Swaps in a minibinder against a Lachnospiraceae flavodoxin domain-containing protein

Target sequence: MRVMVVYESGTGFTRQYAEWIGEDLNCPVKPVKEVSARMAGEYDLIIYGGWVMGNMIMGLGRMKKMNPKRLVVFAVGASPEDEKTGEEIQSANQTGDLPFYYLEGGLRYKRLGFIQKMLLRIVRKSLAKKENKTEREAEMVRLLASSFDHADRAKIRTLVQSVSGSAAS

Starting binder: DEDLDELEGKGFSAKTLEKHLEELREFYAEFASNGFPFFSPEMRRAFAEFAEILKKAIERAKDDEDDD

Co-folded model of the target and the binder:
């Protein structure tokens, strides 16, 4: 089974996870901008990862349009991992029955583009002023206050084991 | 207002600000126009607010350029 990891990364967390997955599976790793539909069609499985903003997995629409034979999705976001986070992201991106993994990353303000930095500033200010915040909203206000890194290689284990088990013949 | 002041403090020309507004709209298209109806309401509001901030900054930058 030929596998390729494809990713779109904002400040490097998604690339870091993609590289870890590719190393453990001993397979190619490429940014989605370098992948064509023809190239995607050469592989039996694409593992696609994108960073998350506003519950949207960046680049997933582009990857889906390439019609890969099989697709596994991972999302990298600043929000703490919990059941609700994964469900909201899956719903927003209409992943359906696709295998899906949420991986916690972080926030690197120095690496954010201007548009993203201003959007996060506006979101943080809006949430900070909100009355009757949920616990998740209150935690997000705290997390958005500064840079942090919650990336953990151990979190890819379930994804890698699932794919390796399928690839072993 | 604080967001507008910070933006104007960067000294962007009207042309550069218009490019940023176009970039913001393109980024929004990835969020909204491809059938993703459930993205965060907070992010949707932030897109709208930032677009208005950019439009105000563009108007002010054009007025400054026309004062010559």
């Amino acid at each position: 089974m030929r596998v390729m990891v494809v990713y779109e990364s904002g400040t490097g967390f998604t690339r870091q996870y993609a590289e870890w997955i590719g190393e453990d599976l001993n397979c190619p790793v490429k940014p989605v901008k370098e992948v064509s539909a023809r190239m995607a069609g050469e592989y039996d499985l694409i593992i696609y990862g994108g960073w998350v903003m506003g519950n949207m997995i960046m680049g997933l629409g582009r990857m889906k349009k390439m019609n890969p034979k099989r697709l596994v999705v991972f999302a990298v976001g600043a929000s703490p991992e919990d059941e609700k986070t994964g469900e909201e992201i899956q719903s927003a991106n209409q992943t359906g029955d696709l295998p899906f993994y949420y991986l916690e990353g972080g926030l690197r303000y120095k690496r954010l583009g201007f548009i993203q930095k201003m959007l996060l500033r506006i979101v943080r200010k809006s949430l900070a002023k909100k009355e009757n915040k949920t616990e998740r909203e209150a935690e997000m206000v705290r997390l958005l206050a500064s840079s942090f890194d919650h990336a953990d290689r151990a979190k890819i284990r379930t994804l890698v084991q699932s794919v390796s088990g399928s690839a072993a013949s | 207002d604080e967001d507008l002041d910070e933006l104007e403090g960067k000294g962007f020309s009207a042309k550069t600000l218009e490019k940023h507004l176009e970039e913001l709209r393109e980024f929004y298209a990835e969020f909204a126009s491809n059938g993703f109806p459930f993205f965060s309401p907070e992010m949707r509001r932030a897109f709208a607010e930032f677009a208005e901030i950019l439009k105000k900054a563009i108007e002010r930058a054009k007025d400054d350029e026309d004062d010559d």

All structures and effects on binding described here were predicted by a computer model, and none was measured.

Variant 1. With F31->M, F38->S, M43->V and A46->L, the binder ranked far worse than the starting design. The original residues had covered the target's M53, M56 and M58 (from F31), A92 (from F38), M53, G54 and V123 (from M43), and I122 (from A46). The variant could not be placed reliably on the target, and the loss could not be assigned to any one swap.

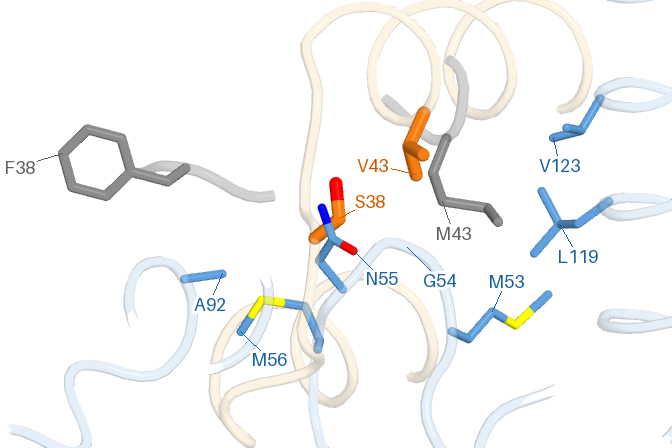
F38->S and M43->V laid onto the earlier pose near target M53, G54, A92 and V123, with old side chains gray, new ones orange and target residues blue. Here and below, any dashes link polar atoms that lie close in one sampled model; some don't hold up in repeat predictions, and the text doesn't count them.

Variant 2. E6->D with L24->F sent computed binding sharply down. Binder E6 had rested against target R121, and L24, on the binder's second helix, against target I115 and L119. No dependable pose remained. The shorter acid may have lost reach, or the ring may have crowded a site suited to leucine.

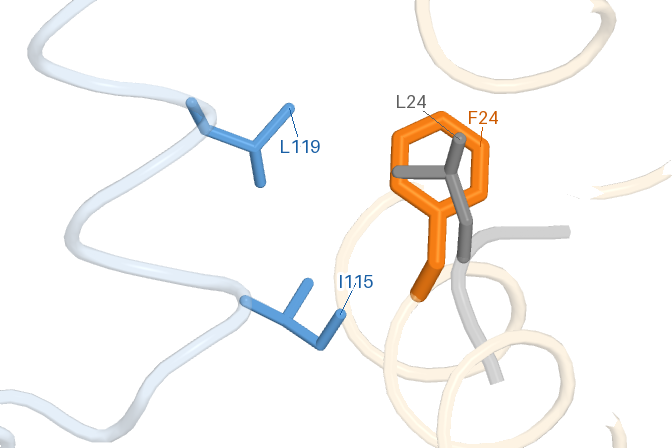
L24->F beside target I115 and L119.

Variant 3. The pair L24->I and F31->Y ranked much worse, leaving the binder's placement uncertain. Both swaps were chemically modest, but isoleucine branches closer to the backbone, which could have altered the fit against target I115 and L119. Tyrosine added a hydroxyl to a ring that had sat among the target's nonpolar M53, M56 and M58.

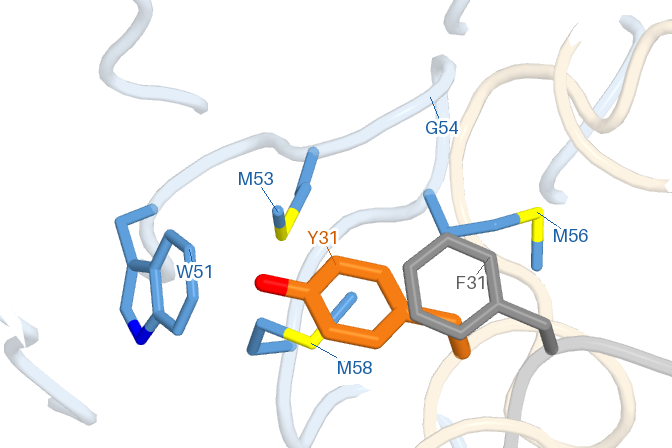
F31->Y laid onto the earlier pose near target M53, M56 and M58.

Variant 4. F27->M alone was expected to give a much weaker binder. From the second helix, the phenylalanine had spanned target W51, M53, M58, Q116 and L119, and without it the model settled on no convincing pose. Methionine is also hydrophobic, so shape or flexibility probably mattered in this background.

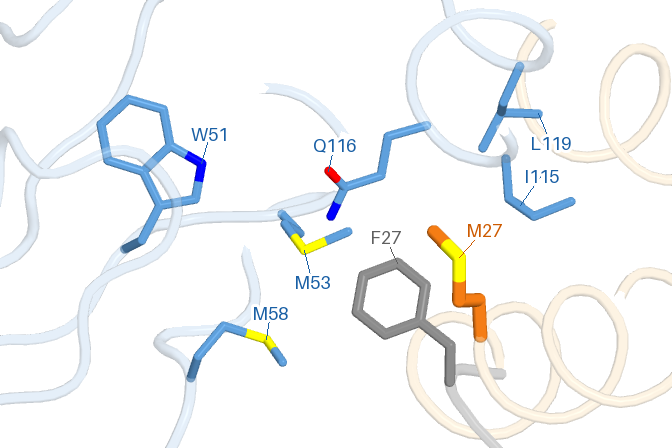
F27->M among target W51, M53, M58, Q116 and L119.

Variant 5. L7->V, in the binder's first helix, ranked better and became the current lead. Valine kept leucine's contact with target F114. Elsewhere, binder E23 came against target I115, while binder E2 and D3 lost their salt bridges to target K125. The smaller side chain may have let the helices settle differently, though the contacts did not clearly explain the gain.

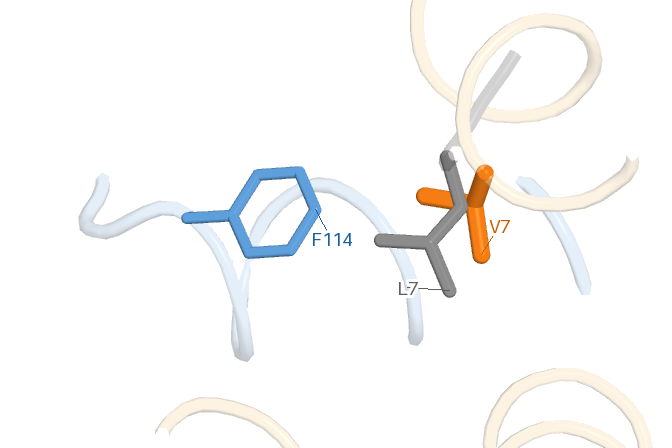
L7->V next to target F114.

Variant 6. The predicted effect of I53->V, in the binder's third helix, was negative. Isoleucine had only grazed target I122, and valine made no consistent contact with the target. So small a loss hardly explained the result, and the missing methyl group may also have mattered within the binder.

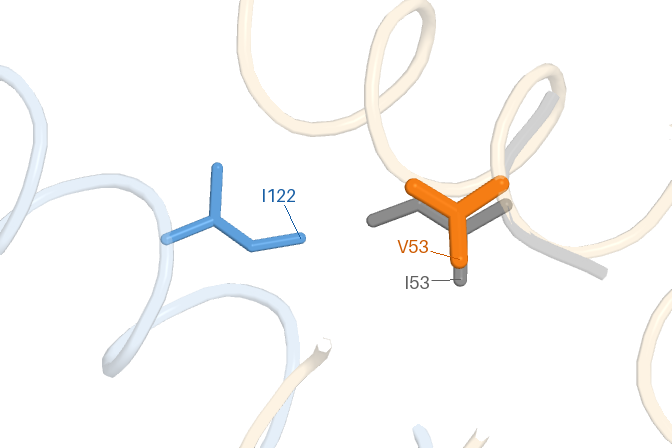
Binder I53->V near target I122.

Variant 7. Combining L4->D and F12->M ranked worse than the current lead. At binder position 4, a nonpolar contact with target I122 gave way to a salt bridge with target K125, while M12 still touched target F114. Binder F38 reached target S91, but E23 left target I115 and S40 lost its backbone hydrogen bond to target G54. The new charge pair apparently did not cover these losses.

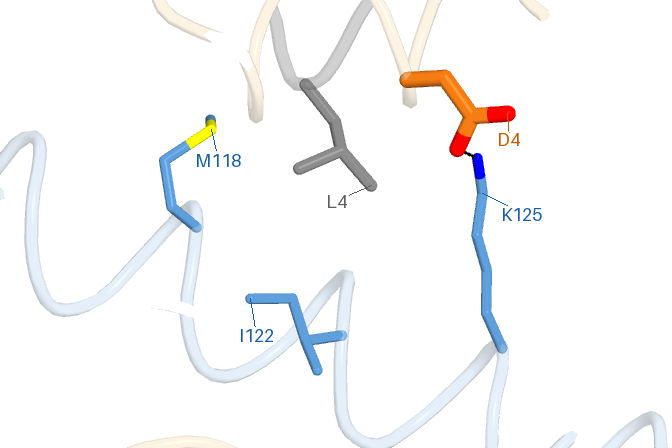
L4->D near target M118, I122 and K125.

Variant 8. F50->M lowered computed binding steeply. This third-helix ring had lain across the hydrophobic face of a target helix, formed by F114, I115, M118, L119 and I122. With methionine, no trustworthy pose emerged. A slender, flexible chain may have been less able to hold that face in register.

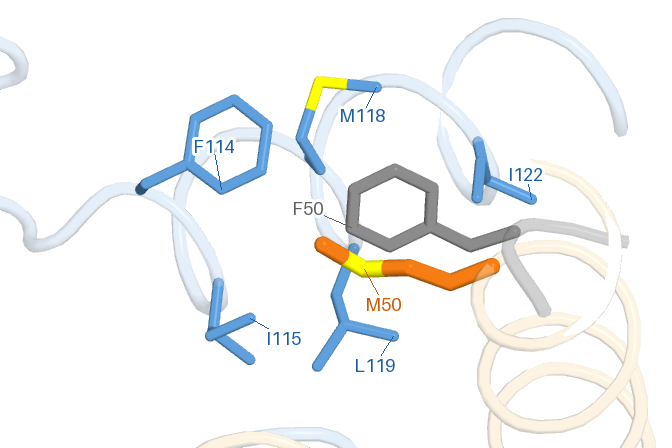
F50->M facing target F114, I115, M118, L119 and I122.

Variant 9. D3->M, F12->M, F27->P and F38->L together ranked far worse. Binder M3 traded a salt bridge with target K117 for broader packing on M118, R121 and I122, and M12 stayed on target F114. However, P27 gave up all of the ring's contacts, and L38 no longer reached target A92. Proline was a plausible culprit, since it also interrupts a helix's backbone hydrogen bonds.

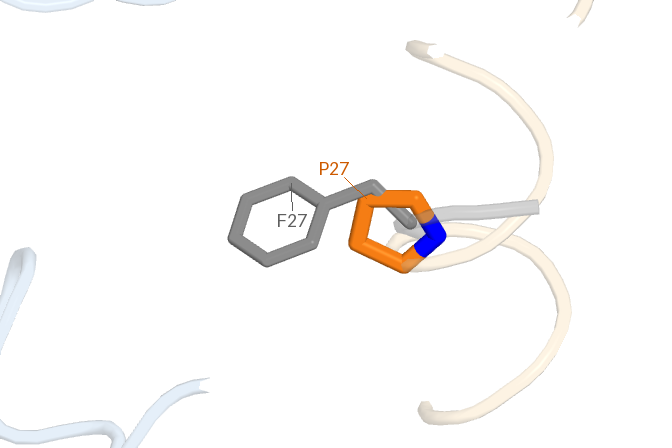
F27->P with the old binder laid onto the new pose, and no target residue close enough to draw.

Variant 10. With E30->R and F31->W, the design was expected to be a stronger binder, and it became the current lead. Arginine replaced a like-charge encounter with target E8 by a salt bridge, while still touching target M58. Tryptophan packed on target M53, G54 and M56 and hydrogen-bonded to the M53 backbone, which phenylalanine's side chain cannot do.

The following binder loop rearranged too: N34 bonded to the backbone of target G59 and L60, and F36 to that of A92, while contacts from F38, F39 and S40 were lost. Both swaps made chemical sense, but their shares of the gain were not separated.

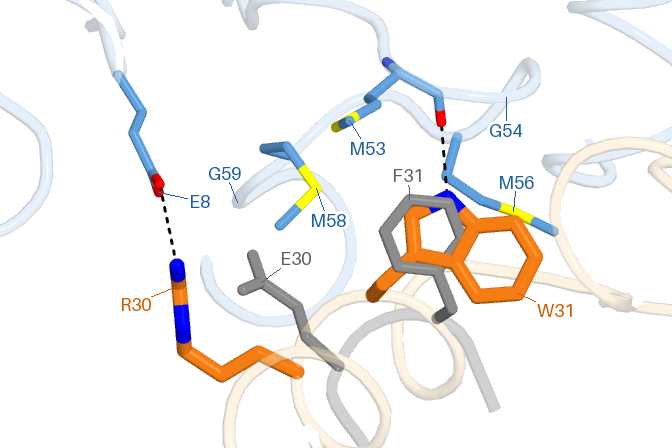
F31->W and E30->R near target E8, M53, G54, M56 and M58.

Variant 11. F50->W ranked far below the current lead. Tryptophan retained target M118 and I122 but lost F114, I115 and L119. The pose shifted, taking binder L24 off target L119 and binder F27 off target W51 and Q116. The larger ring seemed to displace the binder from its previous seat.

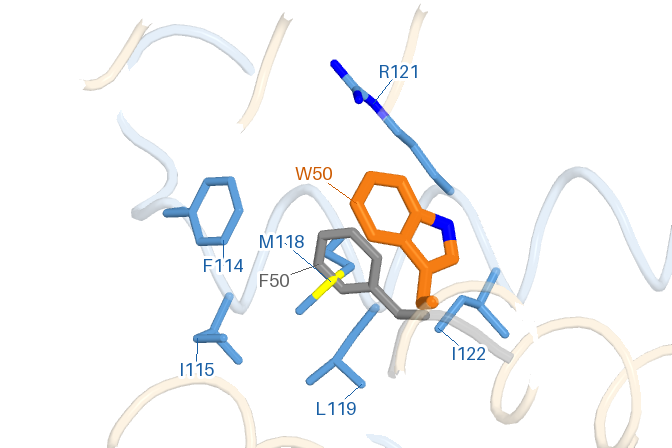
F50->W beside target F114, I115, M118, L119 and I122.

Variant 12. D1->K with A46->V had a large negative predicted effect. Binder position 1 had no lasting target contact either way. In the third helix, V46 added target V123 to alanine's contact with I122, but binder F27 lost target Q116, R30 lost M58, and N34 lost its bond to L60. Extra bulk at a close approach may have pushed the partners out of alignment.

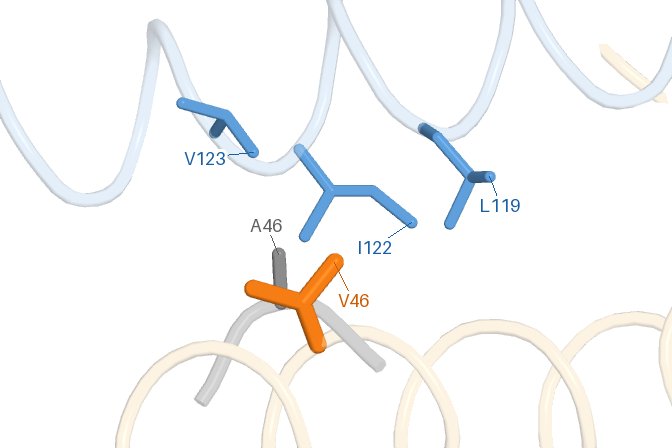
A46->V near target L119, I122 and V123.

Variant 13. Computed binding fell heavily with L4->G, L24->I, F27->N and F36->T, and the binder's position became unreliable. L4 had been marginal at the interface, but L24 and F27 had covered target I115 and L119, and F36 had met target A92 and Q94. Polar asparagine in a largely hydrophobic site and helix-loosening glycine were both possible causes.

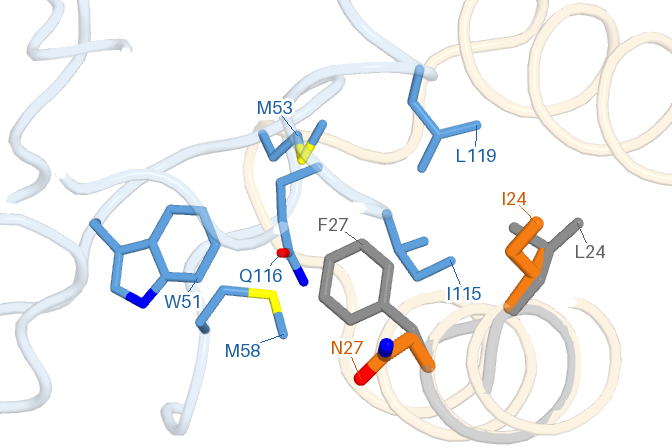
F27->N and L24->I laid onto the earlier pose near target W51, M53, I115 and L119.

Variant 14. H20->K, F27->L, F39->N and M43->L ranked better and were all carried forward as the current lead. Binder K20 stayed on target F114, and L43 kept target M53 and V123 while releasing G54. The backbone of N39 hydrogen-bonded to target N55, replacing packing on A92. L27 kept only target M53 of the ring's many partners.

Binder E2, E6 and E42 gained contacts with target R121, M118 and L127, respectively, while N34 lost its bonds to the target backbone. No swap could be credited alone, but the result showed that position 27 need not be aromatic in this setting.

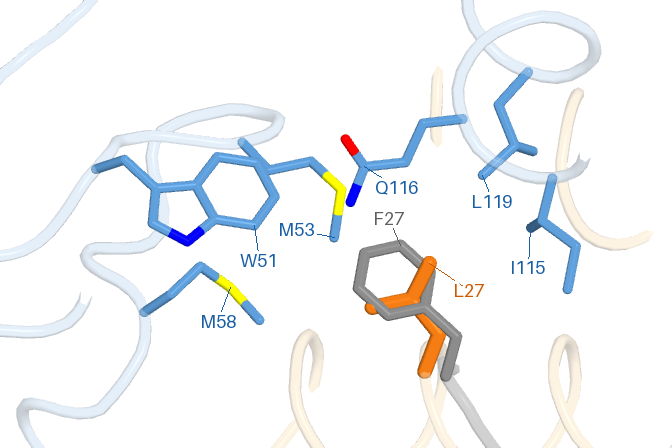
F27->L near target W51, M53, M58, I115 and L119.

Variant 15. N34->E with P41->K was expected to be a far weaker binder. In the binder loop, N34 had just brushed target G61. Glutamate bonded to the backbone of target G59 but came near the similarly charged target E8. Position 41 stayed clear of the target, yet binder F36 lost target A92 and Q94, and S40 lost its bond to G54. Repulsion or removal of the rigid proline could have disturbed the loop.

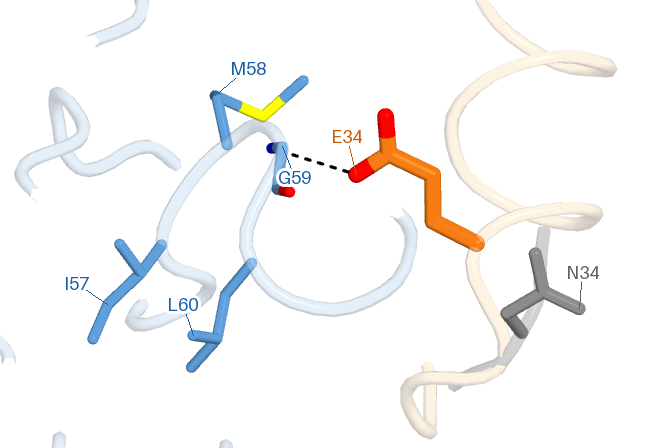
N34->E near target M58, G59 and L60, with the old binder laid onto the new pose.

Variant 16. The set E2->Y, W31->L, S40->Y and F50->W ranked much worse. Binder Y2 contacted target R121 but forfeited the salt bridge to K125. L31 and Y40 still packed on the target loop but lost their hydrogen bonds to the backbone of M53 and G54. This time W50 kept phenylalanine's partners and bonded to the backbone of target I115, so the lost polar contacts elsewhere may have contributed to the decline.

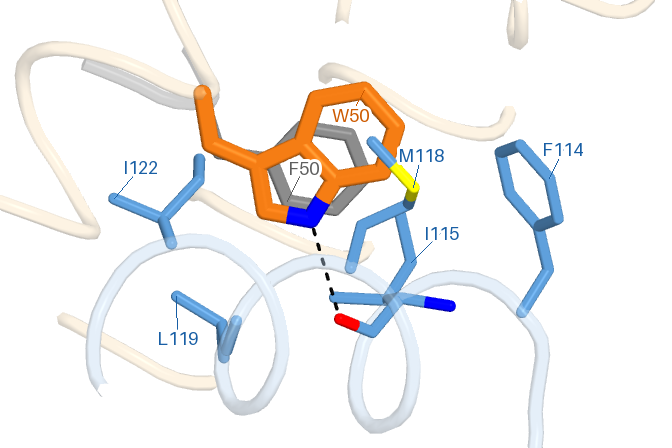
F50->W against target F114, I115, M118, L119 and I122.

Variant 17. With D3->F and N34->E, computed binding went far down. Binder F3 packed along target M118, R121, I122 and K125, at the cost of aspartate's salt bridges to R121 and K125, although binder E6 formed one with R121. E34 touched target G59 and bonded to the G61 backbone. Lost charge pairing may have hurt, but glutamate at 34 was also common to this variant and variant 15.

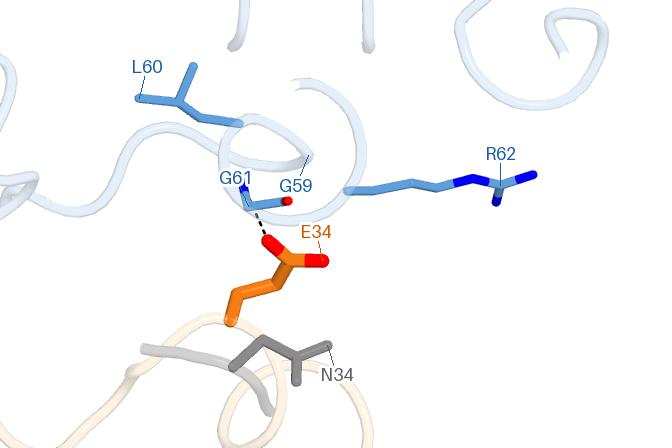
N34->E near target G59, L60 and G61, with the old binder laid onto the new pose.

Variant 18. L24->T with F50->L ranked about the same, and the current lead was retained. Binder T24 kept target I115 but lost L119, which binder L43 now touched. L50 lost target F114 but still covered I115, M118, L119 and I122. Leucine apparently preserved enough of the hydrophobic fit, at least alongside threonine.

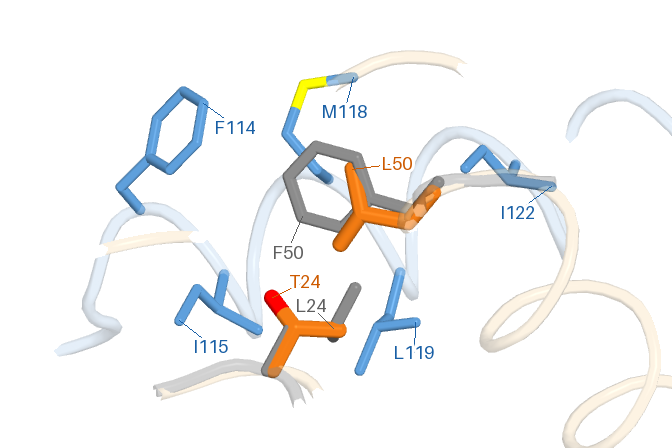
F50->L and L24->T facing target F114, I115, M118, L119 and I122.

The best design overall was variant 14, which ranked far better than the start and had a confidently predicted interface. It carried L7->V, H20->K, F27->L, E30->R, F31->W, F39->N and M43->L.

Final binder: DEDLDEVEGKGFSAKTLEKKLEELRELYARWASNGFPFNSPELRRAFAEFAEILKKAIERAKDDEDDD

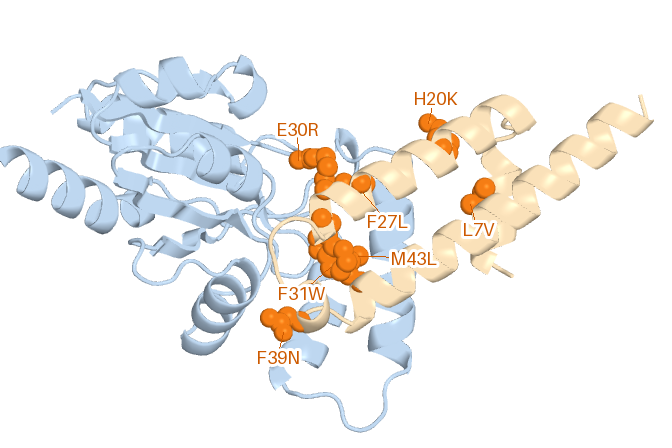
The final complex, with the target pale blue, the binder pale orange and side chains that differ from the start as orange spheres.

The predictions favored well-fitted hydrophobic cover over the target helix from F114 to V123. Binder F50 was central, supported by V7, F12, L24, L43, A46 and F47. At position 50, methionine and tryptophan each ranked far worse on their own, whereas leucine was tolerated together with T24. Variants with phenylalanine or isoleucine at 24, or anything tried that was larger than alanine at 46, fared poorly, though always alongside other swaps.

At the target's M53–G59 loop, the predictions favored packing combined with hydrogen bonds to the backbone, as supplied by binder W31 and the N39–S40 segment. Position 27 accommodated phenylalanine or, in the final combination, leucine, while designs with methionine, proline or asparagine there ranked far worse.

Around the edges, the favored design matched charges, with binder R30 against target E8 and the acidic E2 and D3 facing the target's R121 and K125 patch. The predictions argued for caution with glutamate at 34, with replacing those acids by rings, and with adding bulk merely to gain contacts.